# Nanobody mutations against a Bradyrhizobium RlpA-like protein

The target was the RlpA-like double-psi beta-barrel domain-containing protein from Bradyrhizobium.

Target sequence: MRAQTTLFFSMACFSFSAFSVAHAESGLASYYGYGKAGKGELTCAHRTRPFGSVLKVSYSGRTIQCRVNDRGPFIRGRIVDLSVPAARALGMMSAGVVRVSVE

Starting nanobody, numbered sequentially: QVQLVESGGGLVQAEGSLRLSCLVSGDIFSIDLMGWYRQAPGKQREFVARILGGGIIDYADSVRGRFTISKDNSKKTLYLQMGSLQPEDTAVYYCRLPSYGDYWGQGTQVTVSS

The predicted pose of the binder on its target:
Amino acid sequence: MRAQTTLFFSMACFSFSAFSVAHAESGLASYYGYGKAGKGELTCAHRTRPFGSVLKVSYSGRTIQCRVNDRGPFIRGRIVDLSVPAARALGMMSAGVVRVSVE
Amino acid sequence: QVQLVESGGGLVQAEGSLRLSCLVSGDIFSIDLMGWYRQAPGKQREFVARILGGGIIDYADSVRGRFTISKDNSKKTLYLQMGSLQPEDTAVYYCRLPSYGDYWGQGTQVTVSS
């Protein structure tokens, strides 16, 4: 009986596939002040991601990371609010509202 | 330090109007990014209206078309014009300045009687 050996190769495929799920979402980003008036802190608001978690936010070929420190936005179509430093680093200041990918 | 003081709350009949003011004092340069929140008895604090970057204004769906947020930078004052008030608008209203830390006012009570 050699099905056991074949199953071990299948187990190797099984062991990595269970955790390849991405947590990306697509939607609109806006920016608002979050946290201390200060230099360079990249923070964001998100409806459900844990406080202290770090989101990767992508727009027009740029990616930034921001630490979740607030809830919201509570506006249809919006998925993240960025702090001013985060929005500046993402290059979205003049547009005000842009479509992003969040991971 | 920064202080936020709300005023303009009170008792009003349904369909009435109120204007709330939030005076900001202390070492700040602008009130460009501010908002209003409210908390009814037994409920969590909820978003009402805010002024965002790029001059964008957001309203909660429950107040859109009835409330107007505005500001006067020279007076460092945020306003909320509330019209067509209903009993469900009864709450303590807070202004928030998140840009220099996360500052909240002490709140002003709005009570709408039927």
């Amino acid at each position: 009986m050699r099905a056991q050996t074949t199953l071990f190769f299948s187990m190797a495929c099984f062991s990595f596939s269970a955790f390849s799920v991405a947590h990306a979402e697509s939607g609109l980003a806006s920016y608002y002040g979050y946290g201390k008036a200060g230099k360079g802190e990249l923070t964001c608001a998100h409806r459900t991601r844990p406080f202290g978690s770090v989101l990767k936010v992508s727009y027009s070929g740029r990616t930034i990371q921001c630490r979740v420190n607030d809830r919201g936005p509570f506006i249809r179509g919006r998925i993240v609010d960025l702090s001013v430093p985060a929005a500046r680093a993402l290059g979205m200041m003049s547009a005000g509202v842009v479509r992003v990918s969040v991971e | 330090q920064v202080q936020l003081v709300e005023s303009g709350g009170g008792l009003v009949q349904a369909e009435g109007s109120l204007r709330l003011s939030c005076l900001v004092s202390g070492d700040i340069f602008s009130i460009d990014l501010m908002g209003w929140y409210r908390q009814a008895p037994g409920k969590q604090r909820e978003f009402v209206a805010r002024i965002l970057g790029g001059g964008i204004i957001d309203y909660a769906d429950s107040v859109r078309g009835r409330f107007t947020i505005s500001k006067d930078n020279s007076k460092k004052t945020l306003y909320l014009q509330m019209g067509s008030l209903q009993p469900e608008d009864t709450a303590v209203y807070y202004c928030r300045l998140p840009s220099y830390g996360d500052y909240w006012g002490q709140g002003t009570q709005v009570t709408v009687s039927s």

Every structure and every verdict on binding here came from computation, not measurement.

## Ile56→Glu + Gly101→Asp

The starting nanobody served as the first template. Its Ile56, in CDR2, packed against target Gly96 and Val97, while Gly101, in CDR3, grazed target residues 35–37.

With these mutations, the binder was predicted to bind much less readily. No reliable pose emerged. Placing a carboxylate against valine may have sacrificed hydrophobic packing.

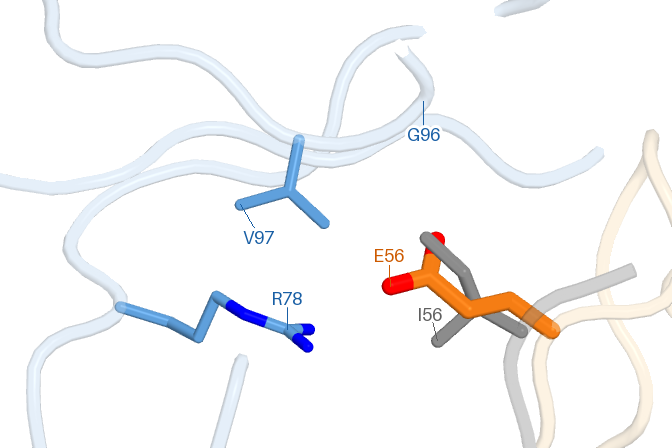
Ile56→Glu near target Arg78, Gly96 and Val97, with the old side chain gray, the new orange and target residues blue. Only one of the repeated predictions is pictured each time, with dashes for its possible hydrogen bonds; only those that persist from model to model count as bonds in the text.

## Leu52→Ile + Gly54→Thr + Asp58→Thr

In CDR2, Leu52 packed on target Tyr32, Gly54's backbone hydrogen-bonded to target Tyr31, and Asp58 touched target Ile75 and formed a salt bridge with Arg78.

Relative to the template, the modelled variant strongly disfavored complex formation. Its placement was uncertain. Threonine could not preserve the salt bridge and may have restricted the backbone at 54.

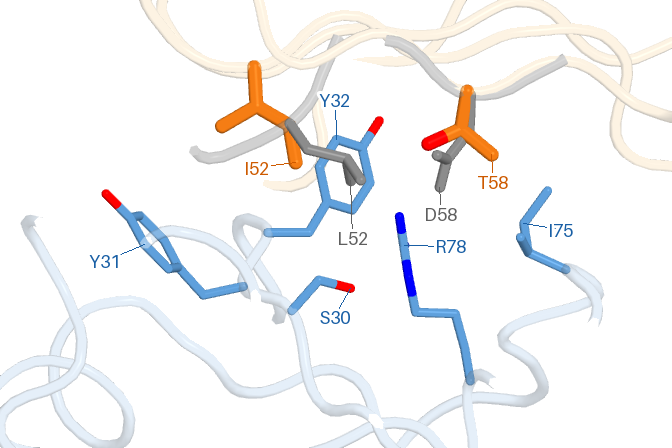
Leu52→Ile and Asp58→Thr near target Tyr31, Tyr32, Ile75 and Arg78.

## Gly53→Pro + Ile56→Glu

Gly53 shared a backbone hydrogen bond with target Tyr31, and Ile56 lay against target Gly96 and Val97.

Predicted binding was far weaker than the template's, with no dependable pose. Proline lacks an amide hydrogen and stiffens loops, so it may have disrupted the backbone pairing, though Glu56 was again a suspect.

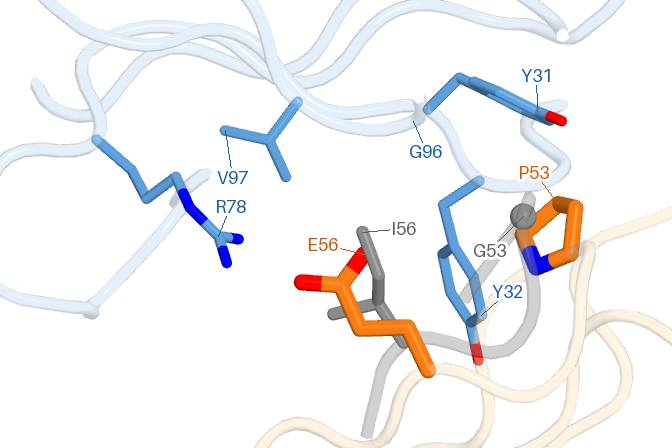
Gly53→Pro and Ile56→Glu near target Tyr31, Tyr32, Gly96 and Val97.

## Leu52→Ile + Asp58→Glu + Pro98→Ala

Leu52 and CDR3's Pro98 both packed on target Tyr32, while Asp58 paired with target Arg78.

Computed binding was impaired, and the pose was unresolved. Glutamate kept the charge, so the cause may have been its longer reach or altered packing around the tyrosine.

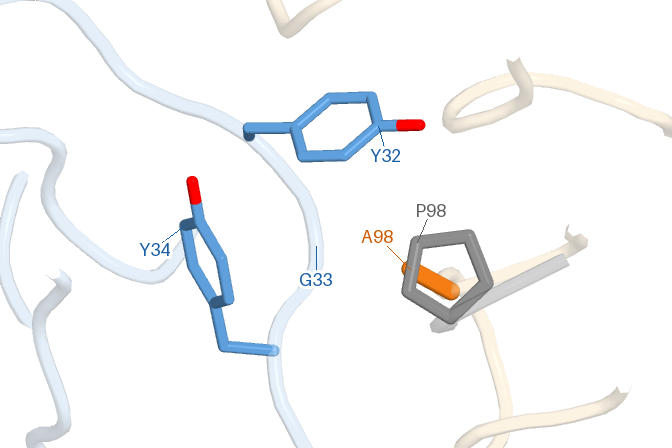
Pro98→Ala near target Tyr32, Gly33 and Tyr34.

## Ser99→Glu + Tyr100→Phe + Gly101→Glu

These CDR3 residues only brushed the target, Ser99 at Gly33 and Gly35, the other two at residues 35–37.

In predicted binding, this was an improvement, and the variant became the template. Phe100 packed on target Tyr34, and Pro98 gained a backbone hydrogen bond to it, although Gly54 lost its bond to target Tyr31. Both glutamates made only glancing contact. Closer engagement of Tyr34 probably helped, but no mutation could be credited alone.

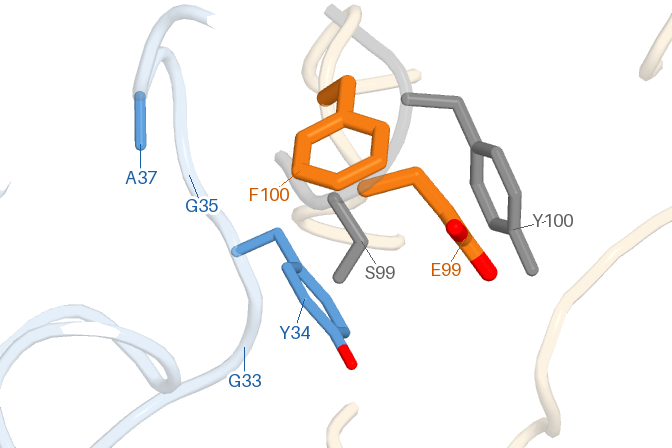
Ser99→Glu and Tyr100→Phe near target Gly33, Tyr34, Gly35 and Ala37.

## Phe100→Leu + Asp102→Tyr

Phe100 rested on target Tyr34, and Asp102, also in CDR3, against target Lys36.

The binder was now expected to bind much more readily, and both mutations were carried forward. Tyr102 packed on target Phe51 and Asn69, while Leu100 had no lasting contact. Glu101 gained a salt bridge with target Arg67, despite approaching the like-charged target Glu41. Gly54 recovered its hydrogen bond and Pro98 lost its own. The aromatic ring plausibly anchored CDR3 on a new patch, supported by the salt bridge.

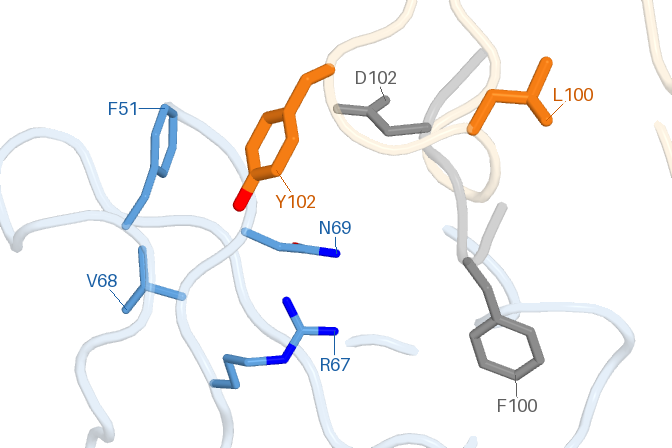
Phe100→Leu and Asp102→Tyr near target Phe51, Arg67, Val68 and Asn69.

## Leu33→Gly + Glu99→Ser + Leu100→Phe

CDR1's Leu33 covered target Tyr32, Gly33 and Tyr34. Glu99 packed on the latter two and hydrogen-bonded to Tyr34's backbone, while Leu100 had no regular partner.

Against the template, these mutations were predicted to greatly disfavor the complex. The pose shifted, and glycine scarcely reached the target. Ser99 and Phe100 made backbone hydrogen bonds with target Asp70 and Asn69, respectively, but Glu101 lost its bonds to target Arg67 and Asn69. The new contacts apparently could not replace those bonds and leucine's packing.

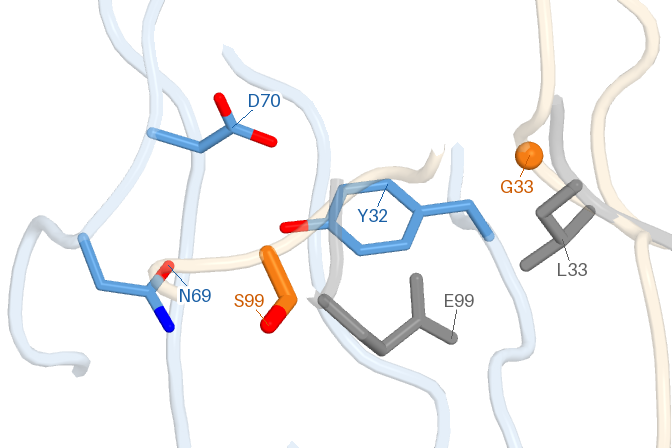
Leu33→Gly and Glu99→Ser near target Tyr32, Asn69 and Asp70.

## Phe29→Leu + Glu99→Ser + Leu100→Phe

CDR1's Phe29 and Glu99 both engaged target Tyr34, whereas Leu100 held no steady contact.

The variant was computed to bind far more weakly and could not be placed reliably. Shrinking two partners of Tyr34 may have loosened the hold on that loop.

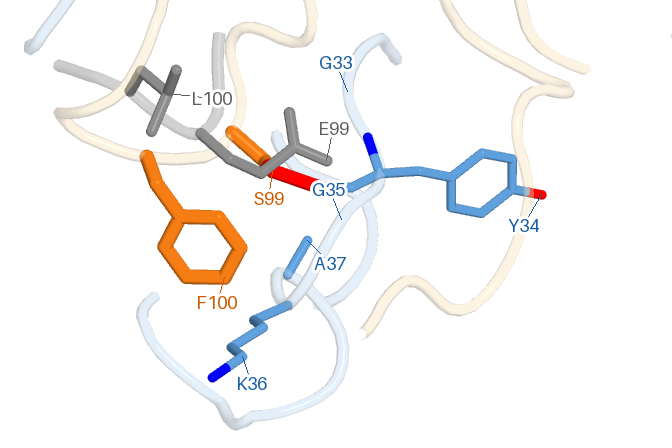
Glu99→Ser and Leu100→Phe near target Gly33, Tyr34, Gly35 and Lys36.

## Asp32→Leu + Arg96→Asp + Tyr102→Leu

CDR1's Asp32 skimmed target Tyr34, CDR3's Arg96 formed a salt bridge with target Asp70, and Tyr102 lay on target Phe51 and Asn69.

Modelled binding was impaired. In a different pose, Leu32 packed on target Met93, Asp96 grazed target Gly33 and Tyr34, and Leu102 had no stable contact. Reversing the charge facing Asp70 and removing the ring probably cost two anchors.

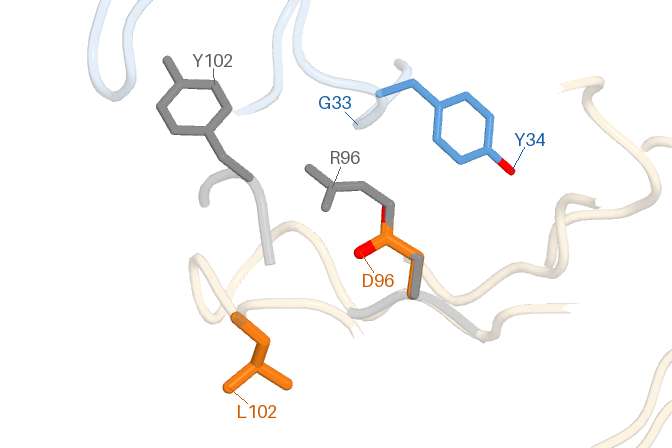
Arg96→Asp and Tyr102→Leu with target Gly33 and Tyr34.

## Leu33→Ile + Leu52→Arg + Glu99→Gly

Both leucines packed on target Tyr32, and Leu33 and Glu99 contacted target Gly33 and Tyr34.

For predicted binding, this was a large step backward, leaving no trustworthy pose. Glycine removed Glu99's side-chain contacts, while altered branching and an added charge may have spoiled the packing on Tyr32.

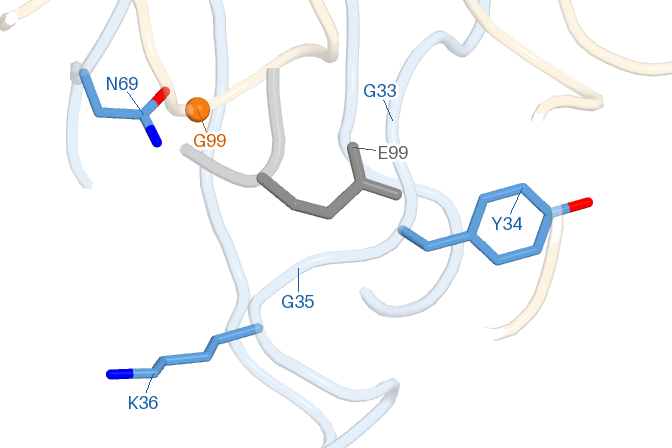
Glu99→Gly near target Gly33, Tyr34, Gly35 and Lys36.

## Leu33→Trp + Met34→Leu + Gly53→Trp

Leu33 sat against target residues 32–34, neighboring Met34 made no consistent contact, and Gly53 paired with target Tyr31's backbone.

So mutated, the binder was predicted to bind far less readily. The complex was poorly defined. Two bulky indoles may have crowded a site that had fitted leucine and glycine.

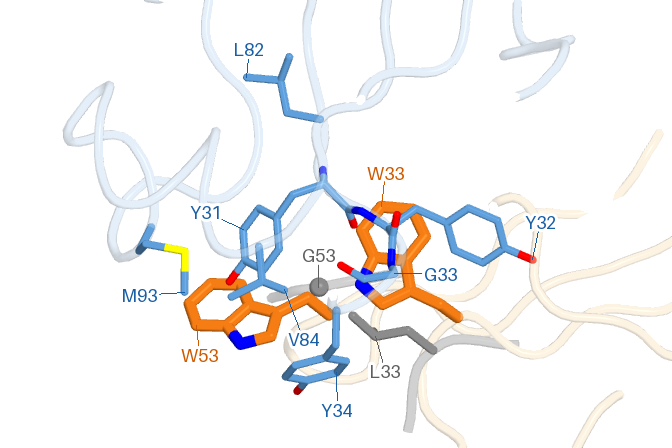
Leu33→Trp and Gly53→Trp near target Tyr31, Tyr32, Tyr34 and Val84.

## Phe29→Leu + Leu100→Phe

Phe29 packed on target Tyr34, and Leu100 had no settled partner.

Compared with the template, the modelled pair strongly disfavored complex formation. Leu29 hardly reached Tyr34, and Phe100 found no steady contact. Leu33 traded target Tyr34 for Tyr31, and Gly54 lost its hydrogen bond. Phe29's ring may therefore have helped seat the neighboring loops, although Phe100 could also have contributed to the loss.

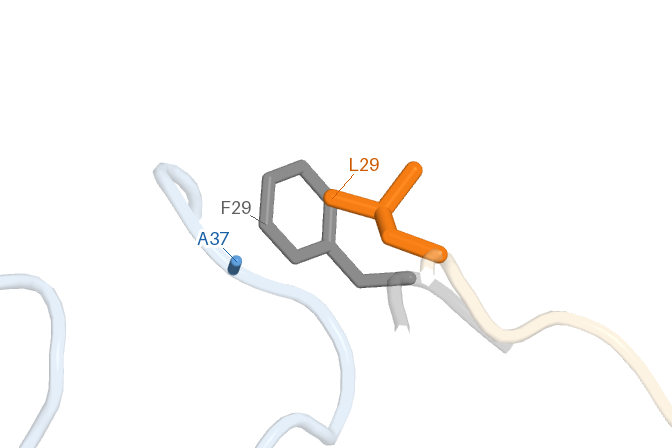
Phe29→Leu with target Ala37.

## Pro98→Leu + Leu100→Phe

Pro98 lay against target Tyr32 and Gly33, while Leu100 lacked a persistent contact.

Expected binding was much weaker than the template's, with no credible pose. Proline may have held CDR3 in shape. Phe100 had belonged to an earlier improvement, so any harm from it presumably depended on context.

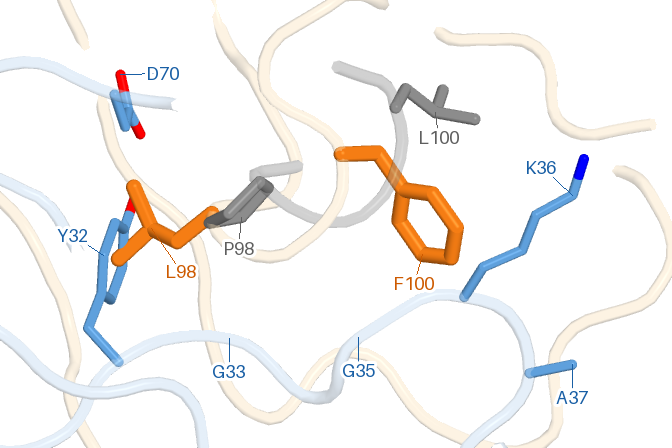
Pro98→Leu and Leu100→Phe near target Tyr32, Gly33, Lys36 and Asp70.

## Glu99→Tyr + Glu101→Trp

Glu99 hydrogen-bonded to target Tyr34's backbone. Glu101 paired with target Arg67 and hydrogen-bonded to target Asn69.

Predicted binding was severely impaired, and the pose remained uncertain. Large neutral rings forfeited the salt bridge and probably fitted these polar contacts poorly.

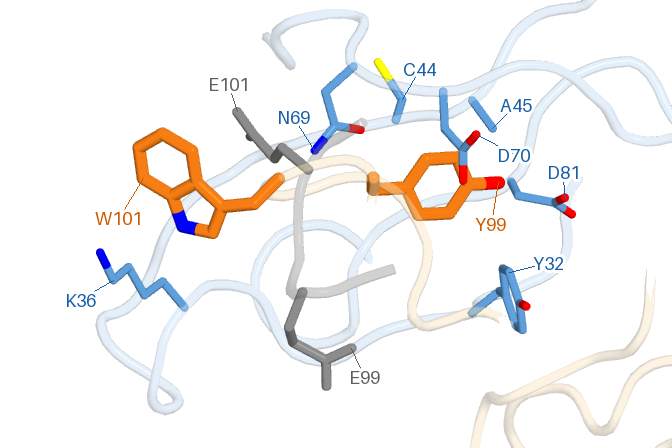
Glu99→Tyr and Glu101→Trp near target Tyr32, Lys36, Asn69 and Asp70.

## Leu33→Thr + Ile51→Val + Asp58→Phe

Leu33 covered target residues 32–34, CDR2's Ile51 had no lasting contact, and Asp58 met target Ile75 and Arg78.

In computed binding, this was a major setback. No convincing pose was found. Threonine offered less hydrophobic surface and phenylalanine no charge for Arg78, either of which could explain it.

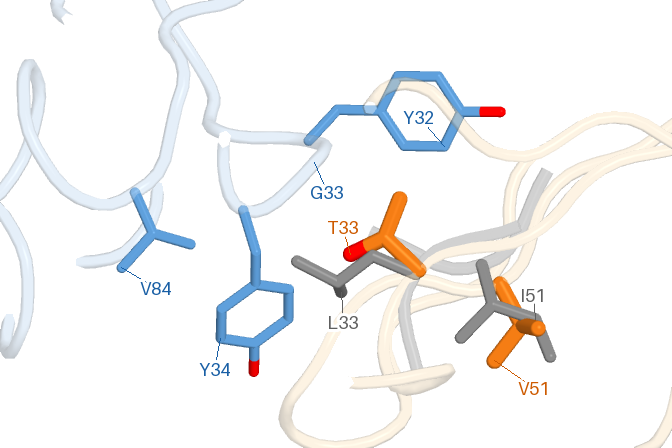
Leu33→Thr and Ile51→Val near target Tyr32, Gly33, Tyr34 and Val84.

## Phe29→Leu + Pro98→Leu

Phe29 touched target Tyr34, and Pro98 touched target Tyr32 and Gly33.

With both replaced, the binder was predicted to bind much less readily and lacked a reliable pose. Leu100 was retained, so at least one of these mutations appeared harmful without Phe100, perhaps by loosening the packing on that target loop.

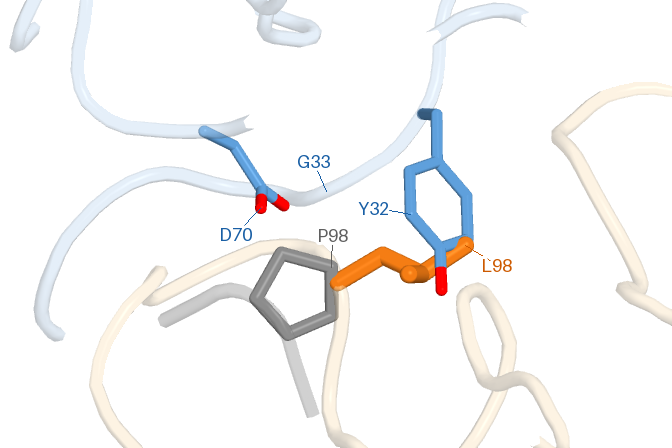
Pro98→Leu near target Tyr32, Gly33 and Asp70.

## The best design and what the target wants

The best design carried Ser99→Glu + Tyr100→Leu + Gly101→Glu + Asp102→Tyr. It was predicted to bind far better than the start, with moderate confidence in its interface.

Final sequence: QVQLVESGGGLVQAEGSLRLSCLVSGDIFSIDLMGWYRQAPGKQREFVARILGGGIIDYADSVRGRFTISKDNSKKTLYLQMGSLQPEDTAVYYCRLPELEYYWGQGTQVTVSS

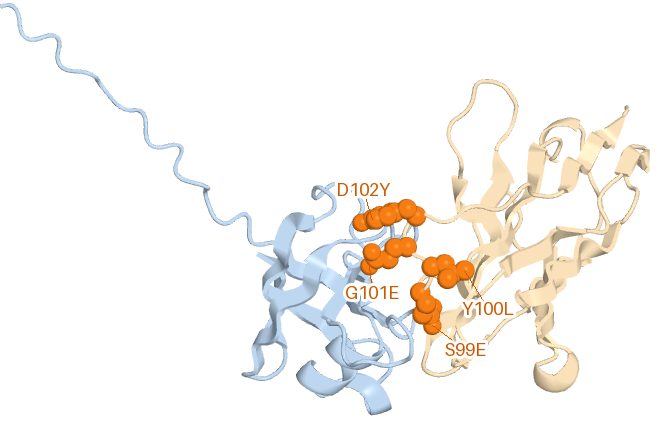
The final complex, with the target pale blue, the binder pale orange and the mutated side chains as orange spheres.

Since mutations always came in groups, individual preferences remained inferences. The predictions favored a close fit around target residues 31–34: an aromatic ring at binder position 29, leucines at 33 and 52, proline at 98, glutamate at 99, and glycines at 53 and 54 for backbone bonding. Binder Ile56 supplied hydrophobic packing on target Val97, framework Phe47 on target Phe74 and Ile75, and Tyr102 on target Phe51 and Asn69.

The favored design also matched charges, pairing binder Arg50, Asp58, Arg96 and Glu101 with target Asp81, Arg78, Asp70 and Arg67, respectively. The predictions argued against breaking the tested salt bridges, charging hydrophobic contacts, crowding or stiffening the CDR2 glycines, trimming the side chains around target Tyr32 and Tyr34, and restoring Phe100 alongside Tyr102.